Q: What surface does this nanobody cover on its target, the archaeal probable transcription termination protein NusA?

Target: MARVRLSMEDMALIASFDRITGASAVDVVRDDDGERIIFVVRAKQLGKAIGRGGANVKAAADAFGRTIDVVEMAETAEEFVKSALAPARVEDVKIIVHRDGNRVASVTVKTEDRGIAIGRDGRNVARARMLARRHFDLSNVVIA

Starting binder: EVQLVESGGGLVQAGGSLRLSCVASGIDFSTAALAWYRQPPGNERDWVATIIKERLLYADSVKGRFTVSRDNAKNTLYLQMNSLEPEDTATYYCWDLRNIIWGQGTLVTVSS

A: Mostly helices, spanning target residues Met8 to Ile20 and Asp62 to Phe64, plus nearby Arg30 and Arg66. The binder meets them with CDR2, CDR3 and framework residues. Every structure and binding outcome here is a computational prediction, not a measurement. Numbering is sequential along each chain, without an antibody scheme.

Q: In the binder, Lys53 of CDR2 forms a salt bridge with target Asp62, and Ile100 of CDR3 rests against target Glu9, Leu13 and Arg30. What happens with K53R/I100V?

A: Binding is predicted to stay level, so the starting design remains the incumbent. Both conservative replacements keep those partners.

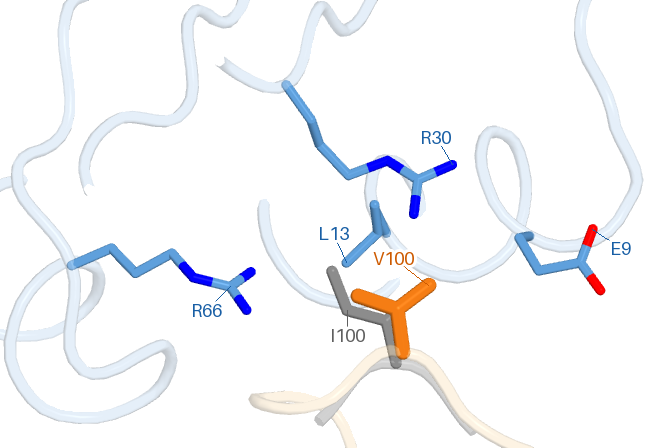
I100V beside target Glu9, Leu13 and Arg30, with the old side chain gray, the new orange and target residues blue. In every panel, a dashed line is a polar contact in that particular model; the text counts only contacts that most of the models share.

Q: Ala33 of CDR1 grazes target Ala63, and Trp95 of CDR3 covers target Ala12 and Leu13. Does A33W/W95L leave affinity intact?

A: No, predicted affinity drops, and no reliable pose emerges. Tryptophan may crowd position 33, or leucine may cover the helix less fully.

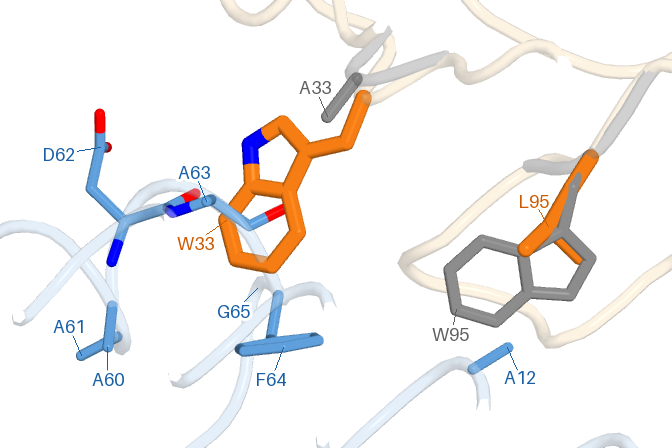
A33W/W95L laid onto the earlier pose, near target Ala12 and Ala63.

Q: Lys53 pairs with target Asp62, while Leu97 of CDR3 contacts target Ser16 and Phe64. Is K53R/L97V expected to bind less well than the incumbent?

A: Yes, weaker binding is predicted. The variant's placement is uncertain, so contacts cannot explain why.

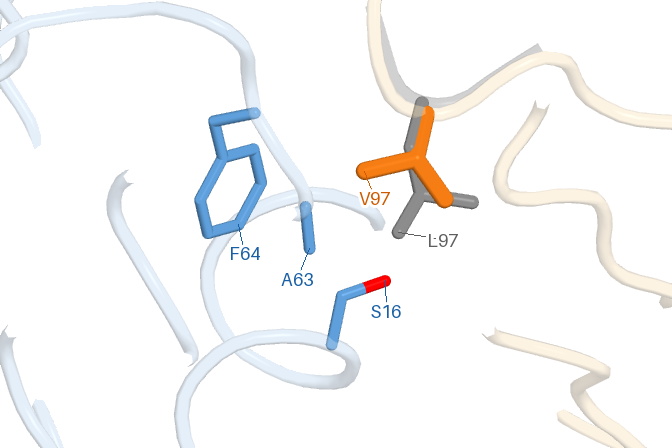
L97V beside target Ser16, Ala63 and Phe64.

Q: Arg98 of CDR3 hydrogen-bonds to the target backbone at Asp62 and Ala63, lies against Phe64 and makes a backbone hydrogen bond to Arg66. Does R98Y/I100Y, which also replaces the isoleucine on target Leu13, retain less affinity?

A: Yes, far less is predicted, with no dependable pose. Arginine plausibly suits the exposed carbonyls at this helix end, where tyrosine offers fewer hydrogen bonds, though bulk at 100 may also hurt.

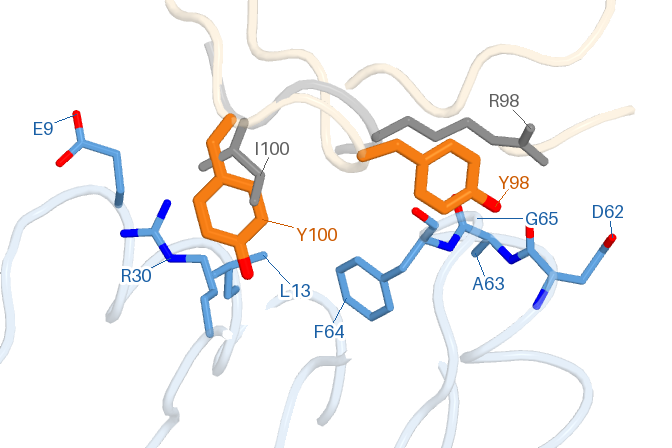
R98Y/I100Y laid onto the earlier pose, near target Leu13, Asp62 and Phe64.

Q: Arg55 of CDR2 only brushes target Arg19 and Ile20, while Arg98 holds that helix end. What happens with R55I/R98E?

A: Binding is predicted to deteriorate sharply. The pose is unresolved, but glutamate cannot donate arginine's hydrogen bonds and may repel target Asp62.

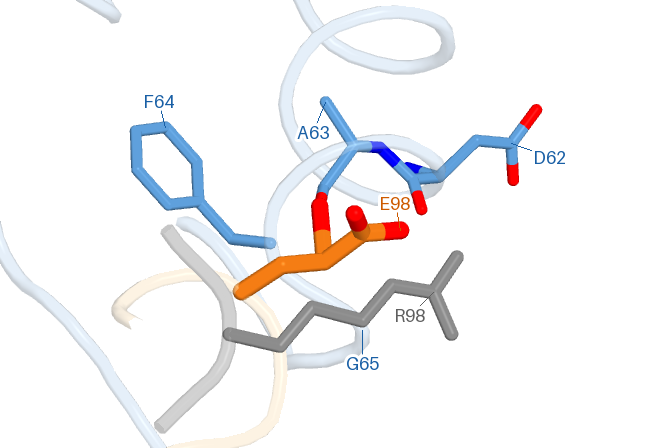
R98E beside target Asp62, Ala63 and Phe64.

Q: Ile52 of CDR2 touches target Ile20 and Ala63, and Ile100 sits on target Leu13. Does affinity survive I52S/I100Y intact?

A: No, it is predicted to fall, without a clear pose. Serine may forfeit nonpolar contact, and tyrosine may be too large.

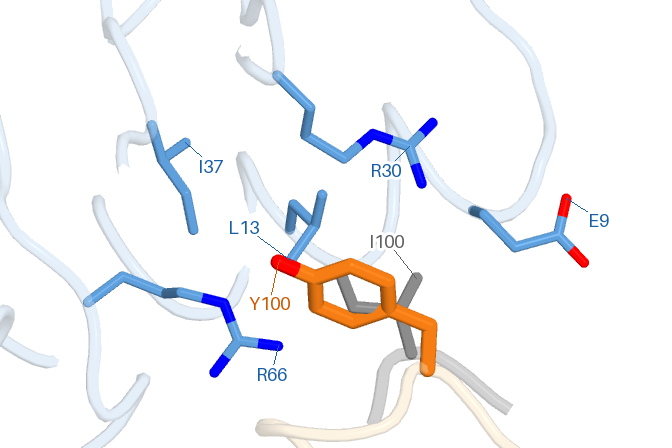
I100Y beside target Glu9, Leu13 and Arg30.

Q: Leu57 of CDR2 hardly reaches target Arg19, and Lys53 pairs with target Asp62. Should K53R/L57F bind less well than the incumbent?

A: No, better binding is expected, and this becomes the incumbent. Arg53 keeps the salt bridge, Phe57 lies against target Arg19, and binder Ala33 settles onto target Ala63. An aromatic ring suits arginine's flat, charged group, though this round isolates neither mutation.

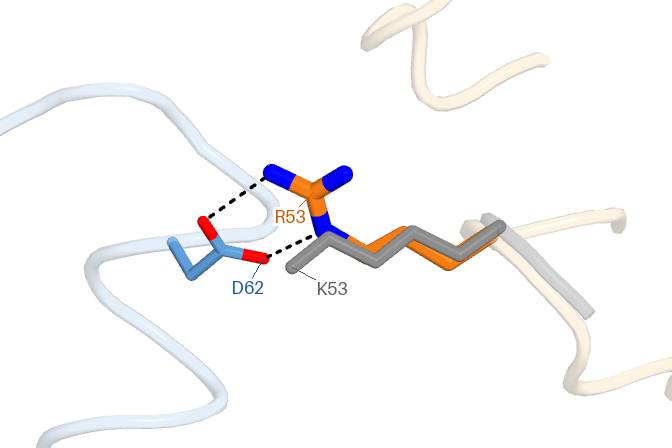
K53R beside target Asp62.

Q: Arg55 skims target Arg19 and Ile20, and Arg98 now also touches target Gly65. Does R55W/R98F retain less affinity?

A: Yes, much less is expected. No convincing pose appears, perhaps because phenylalanine cannot hydrogen-bond to the helix end.

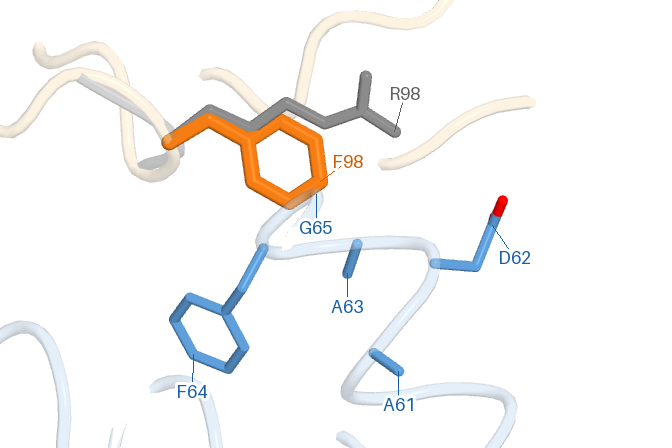
R98F laid onto the earlier pose, near target Asp62, Phe64 and Gly65.

Q: Thr50 of CDR2 and Asn99 of CDR3 lightly touch target Arg19 and Arg66, respectively. What happens with T50K/N99D?

A: Modelled binding deteriorates greatly, and the placement is uncertain. A long, positive lysine may crowd the interface or repel target Arg19, but the aspartate could contribute too.

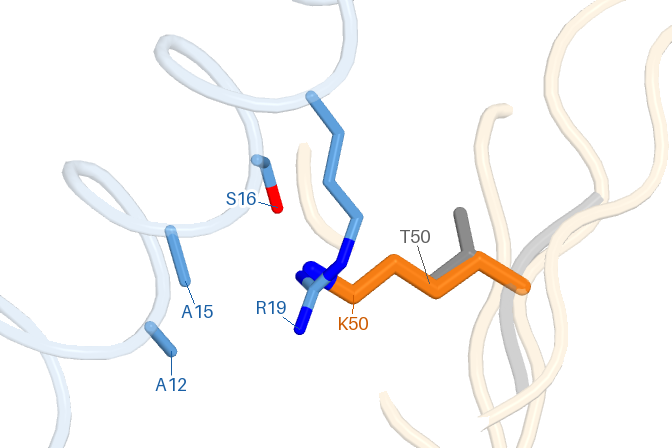
T50K laid onto the earlier pose, near target Ser16 and Arg19.

Q: Leu97 contacts target Ser16 and Phe64, and Asn99 grazes target Arg66. Does L97I/N99R leave affinity intact?

A: No, modelled affinity drops. Ile97 keeps Phe64 but loses Ser16, while Arg99 still only grazes Arg66. Altered branching or neighbouring positive charges could be responsible.

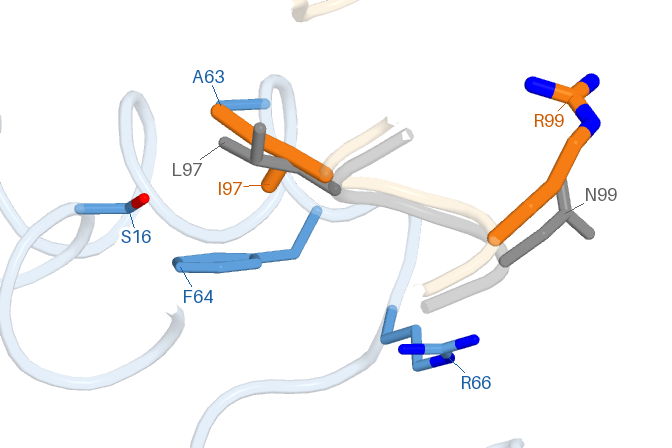
L97I/N99R beside target Ser16, Phe64 and Arg66.

Q: Trp95 and Ile100 both lean on target Leu13. Would W95V/I100T be expected to bind less well?

A: Yes, far weaker binding is predicted, with no trustworthy pose. Shrinking both side chains, and making one polar, probably leaves this hydrophobic patch poorly covered.

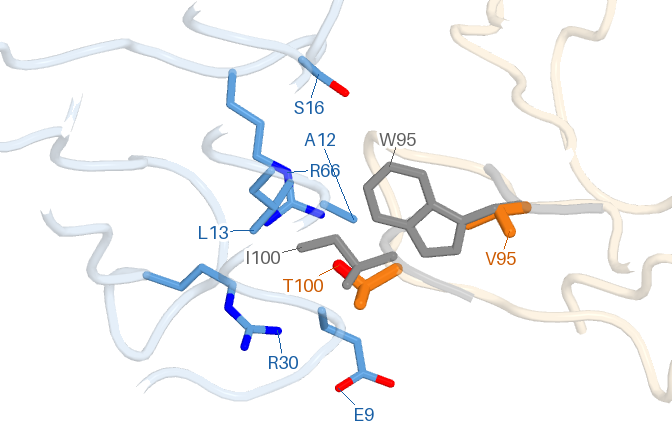
W95V/I100T laid onto the earlier pose, near target Glu9, Ala12 and Leu13.

Q: Leu97 and Arg98 share target Phe64. Does L97F/R98K retain less affinity than the incumbent?

A: Yes, far less is predicted, and the pose is unsettled. Lysine keeps the charge but may miss arginine's hydrogen-bonding geometry, and phenylalanine may not fit.

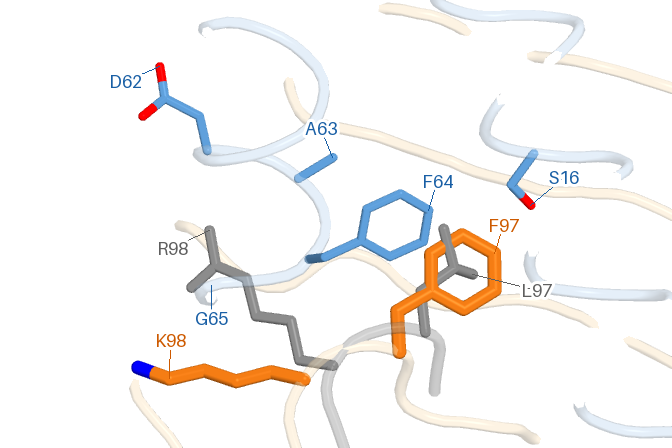
L97F/R98K beside target Ser16, Asp62 and Phe64.

Q: Leu97 meets target Ser16 and Phe64, and Ile100 meets target Glu9, Leu13 and Arg30. What happens with L97R/I100L?

A: Binding is expected to deteriorate severely. There is no firm pose, but burying a charge beside target Phe64 is a plausible cost.

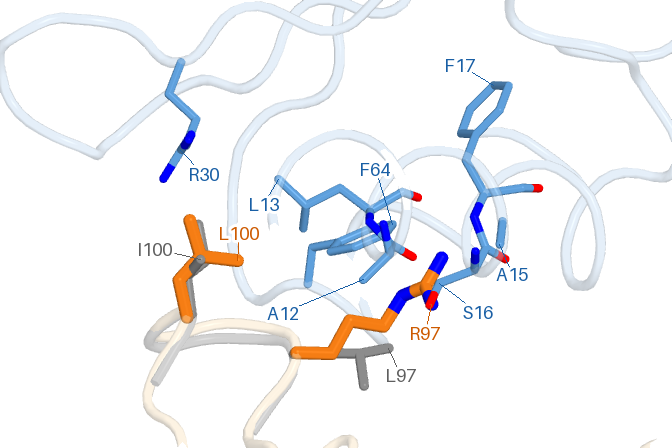
L97R/I100L laid onto the earlier pose, near target Leu13, Ser16 and Phe64.

Q: Thr31 of CDR1 has no consistent target contact, while Ile52 touches target Ile20 and Ala63. Does T31K/I52W leave affinity intact?

A: Predicted affinity actually increases, giving a new incumbent. Trp52 keeps those partners and adds target Ala59 and Asp62. Binder Leu97 takes over target Ala63 from binder Ala33, and Arg98 gains a salt bridge to target Asp62. Lys31 finds no lasting partner, so the broad ring is the likelier cause, though it is not tested alone.

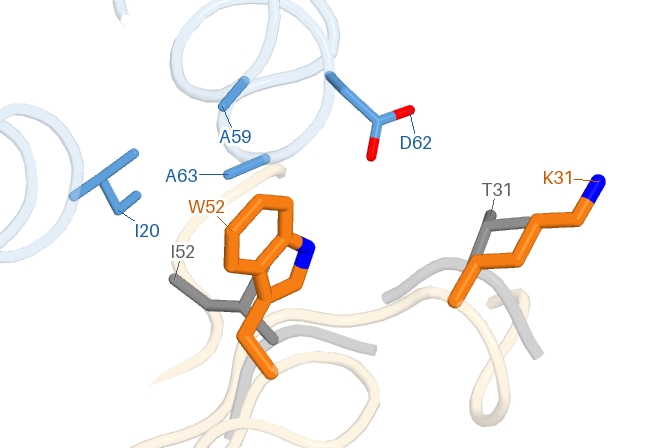
T31K/I52W with target Ile20, Ala59, Asp62 and Ala63.

Q: Arg53 pairs with target Asp62, and Ile100 now rests on target Glu9 and Leu13. Should R53K/I100V bind less well?

A: No, better binding is predicted, and it becomes the incumbent. Both positions keep their partners, so the contacts do not explain the gain.

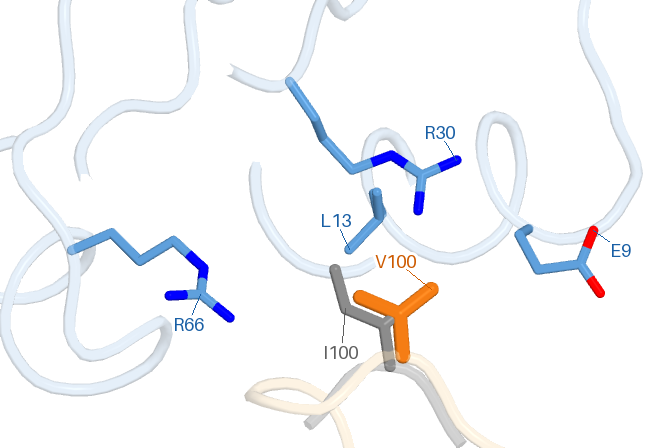
I100V beside target Glu9 and Leu13.

Q: Ala33 brushes target Ala63, and Arg98 holds target Asp62 and the neighbouring backbone. Does A33P/R98P retain less affinity?

A: Yes, much less is expected, with no credible pose. Proline lacks arginine's charge and hydrogen-bond donors, and could distort either loop.

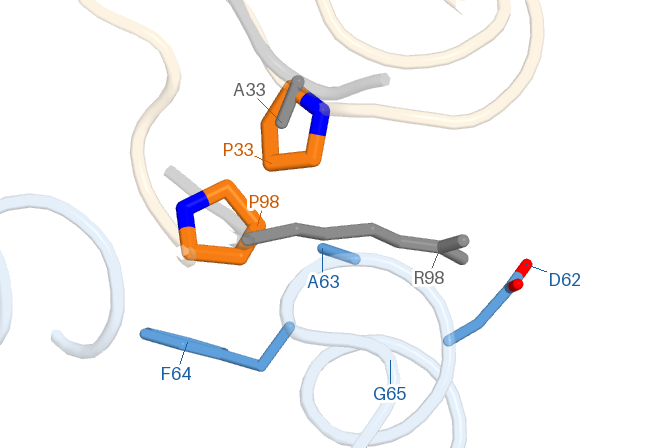
A33P/R98P laid onto the earlier pose, near target Asp62, Ala63 and Phe64.

Q: Ser30 of CDR1 has no stable target contact, and Leu97 touches target Ser16, Ala63 and Phe64. What happens with S30D/L97V?

A: Predicted binding stays level, and the incumbent stands. Asp30 finds no steady partner, Val97 loses only Ala63, and binder Arg55 gains a hydrogen bond to the backbone of target Ile20, perhaps compensating. Since K53R/L97V fares worse, tolerance of valine may depend on context.

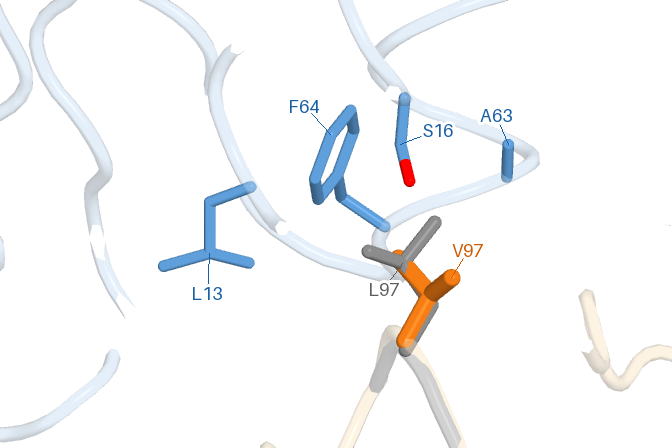
L97V beside target Ser16, Ala63 and Phe64.

Q: Arg55 skims target Arg19 and Ile20, and Arg98 grips the helix end around target Asp62. Does R55Y/R98I leave affinity intact?

A: No, predicted affinity drops steeply, and no reliable pose remains. Losing arginine's polar contacts is again a likely reason.

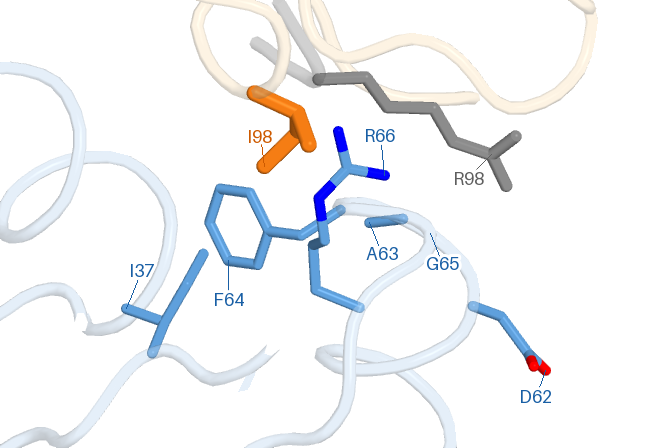
R98I beside target Asp62, Ala63, Phe64 and Arg66.

Q: Which design comes out best overall?

A: The one carrying T31K/I52W/L57F/I100V, with Lys53 restored. It is predicted to bind far better than the start, with a confidently modelled interface.

Final binder: EVQLVESGGGLVQAGGSLRLSCVASGIDFSKAALAWYRQPPGNERDWVATIWKERLFYADSVKGRFTVSRDNAKNTLYLQMNSLEPEDTATYYCWDLRNVIWGQGTLVTVSS

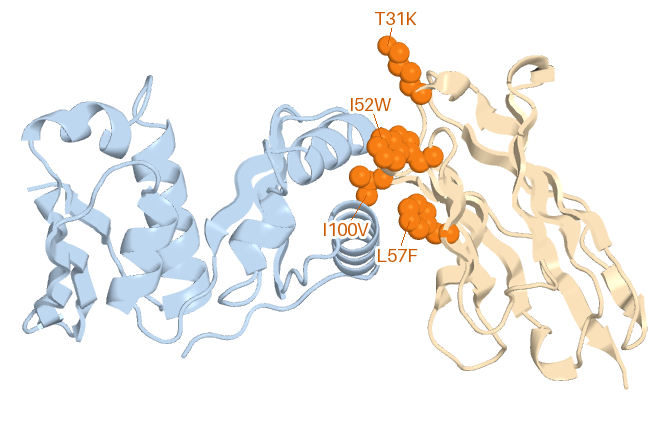
The final complex, target pale blue and binder pale orange, with side chains that differ from the start as orange spheres.

Q: What does this target want from a binder?

A: The predictions favor arginine at binder position 98, bonding to the helix end around target Asp62. Every variant replacing it fares far worse, although each carries another mutation. Binder Lys53 supplies a further positive partner for that aspartate.

They also favor aromatic cover on the helices: binder Trp52 on target Ile20 and Ala63, Phe57 and Trp47 on target Arg19, Trp95 and Tyr37 on target Ala12, and Trp102 on target Met8 and Glu9. Modest aliphatic side chains complete the interface, with Leu97 against target Phe64 and Val100 against target Leu13.

With the caution that mutations come in pairs, the predictions argue against replacing binder Arg98, shrinking 52 or 95, placing a charge or ring at 97, and putting tyrosine at 100 or lysine at 50.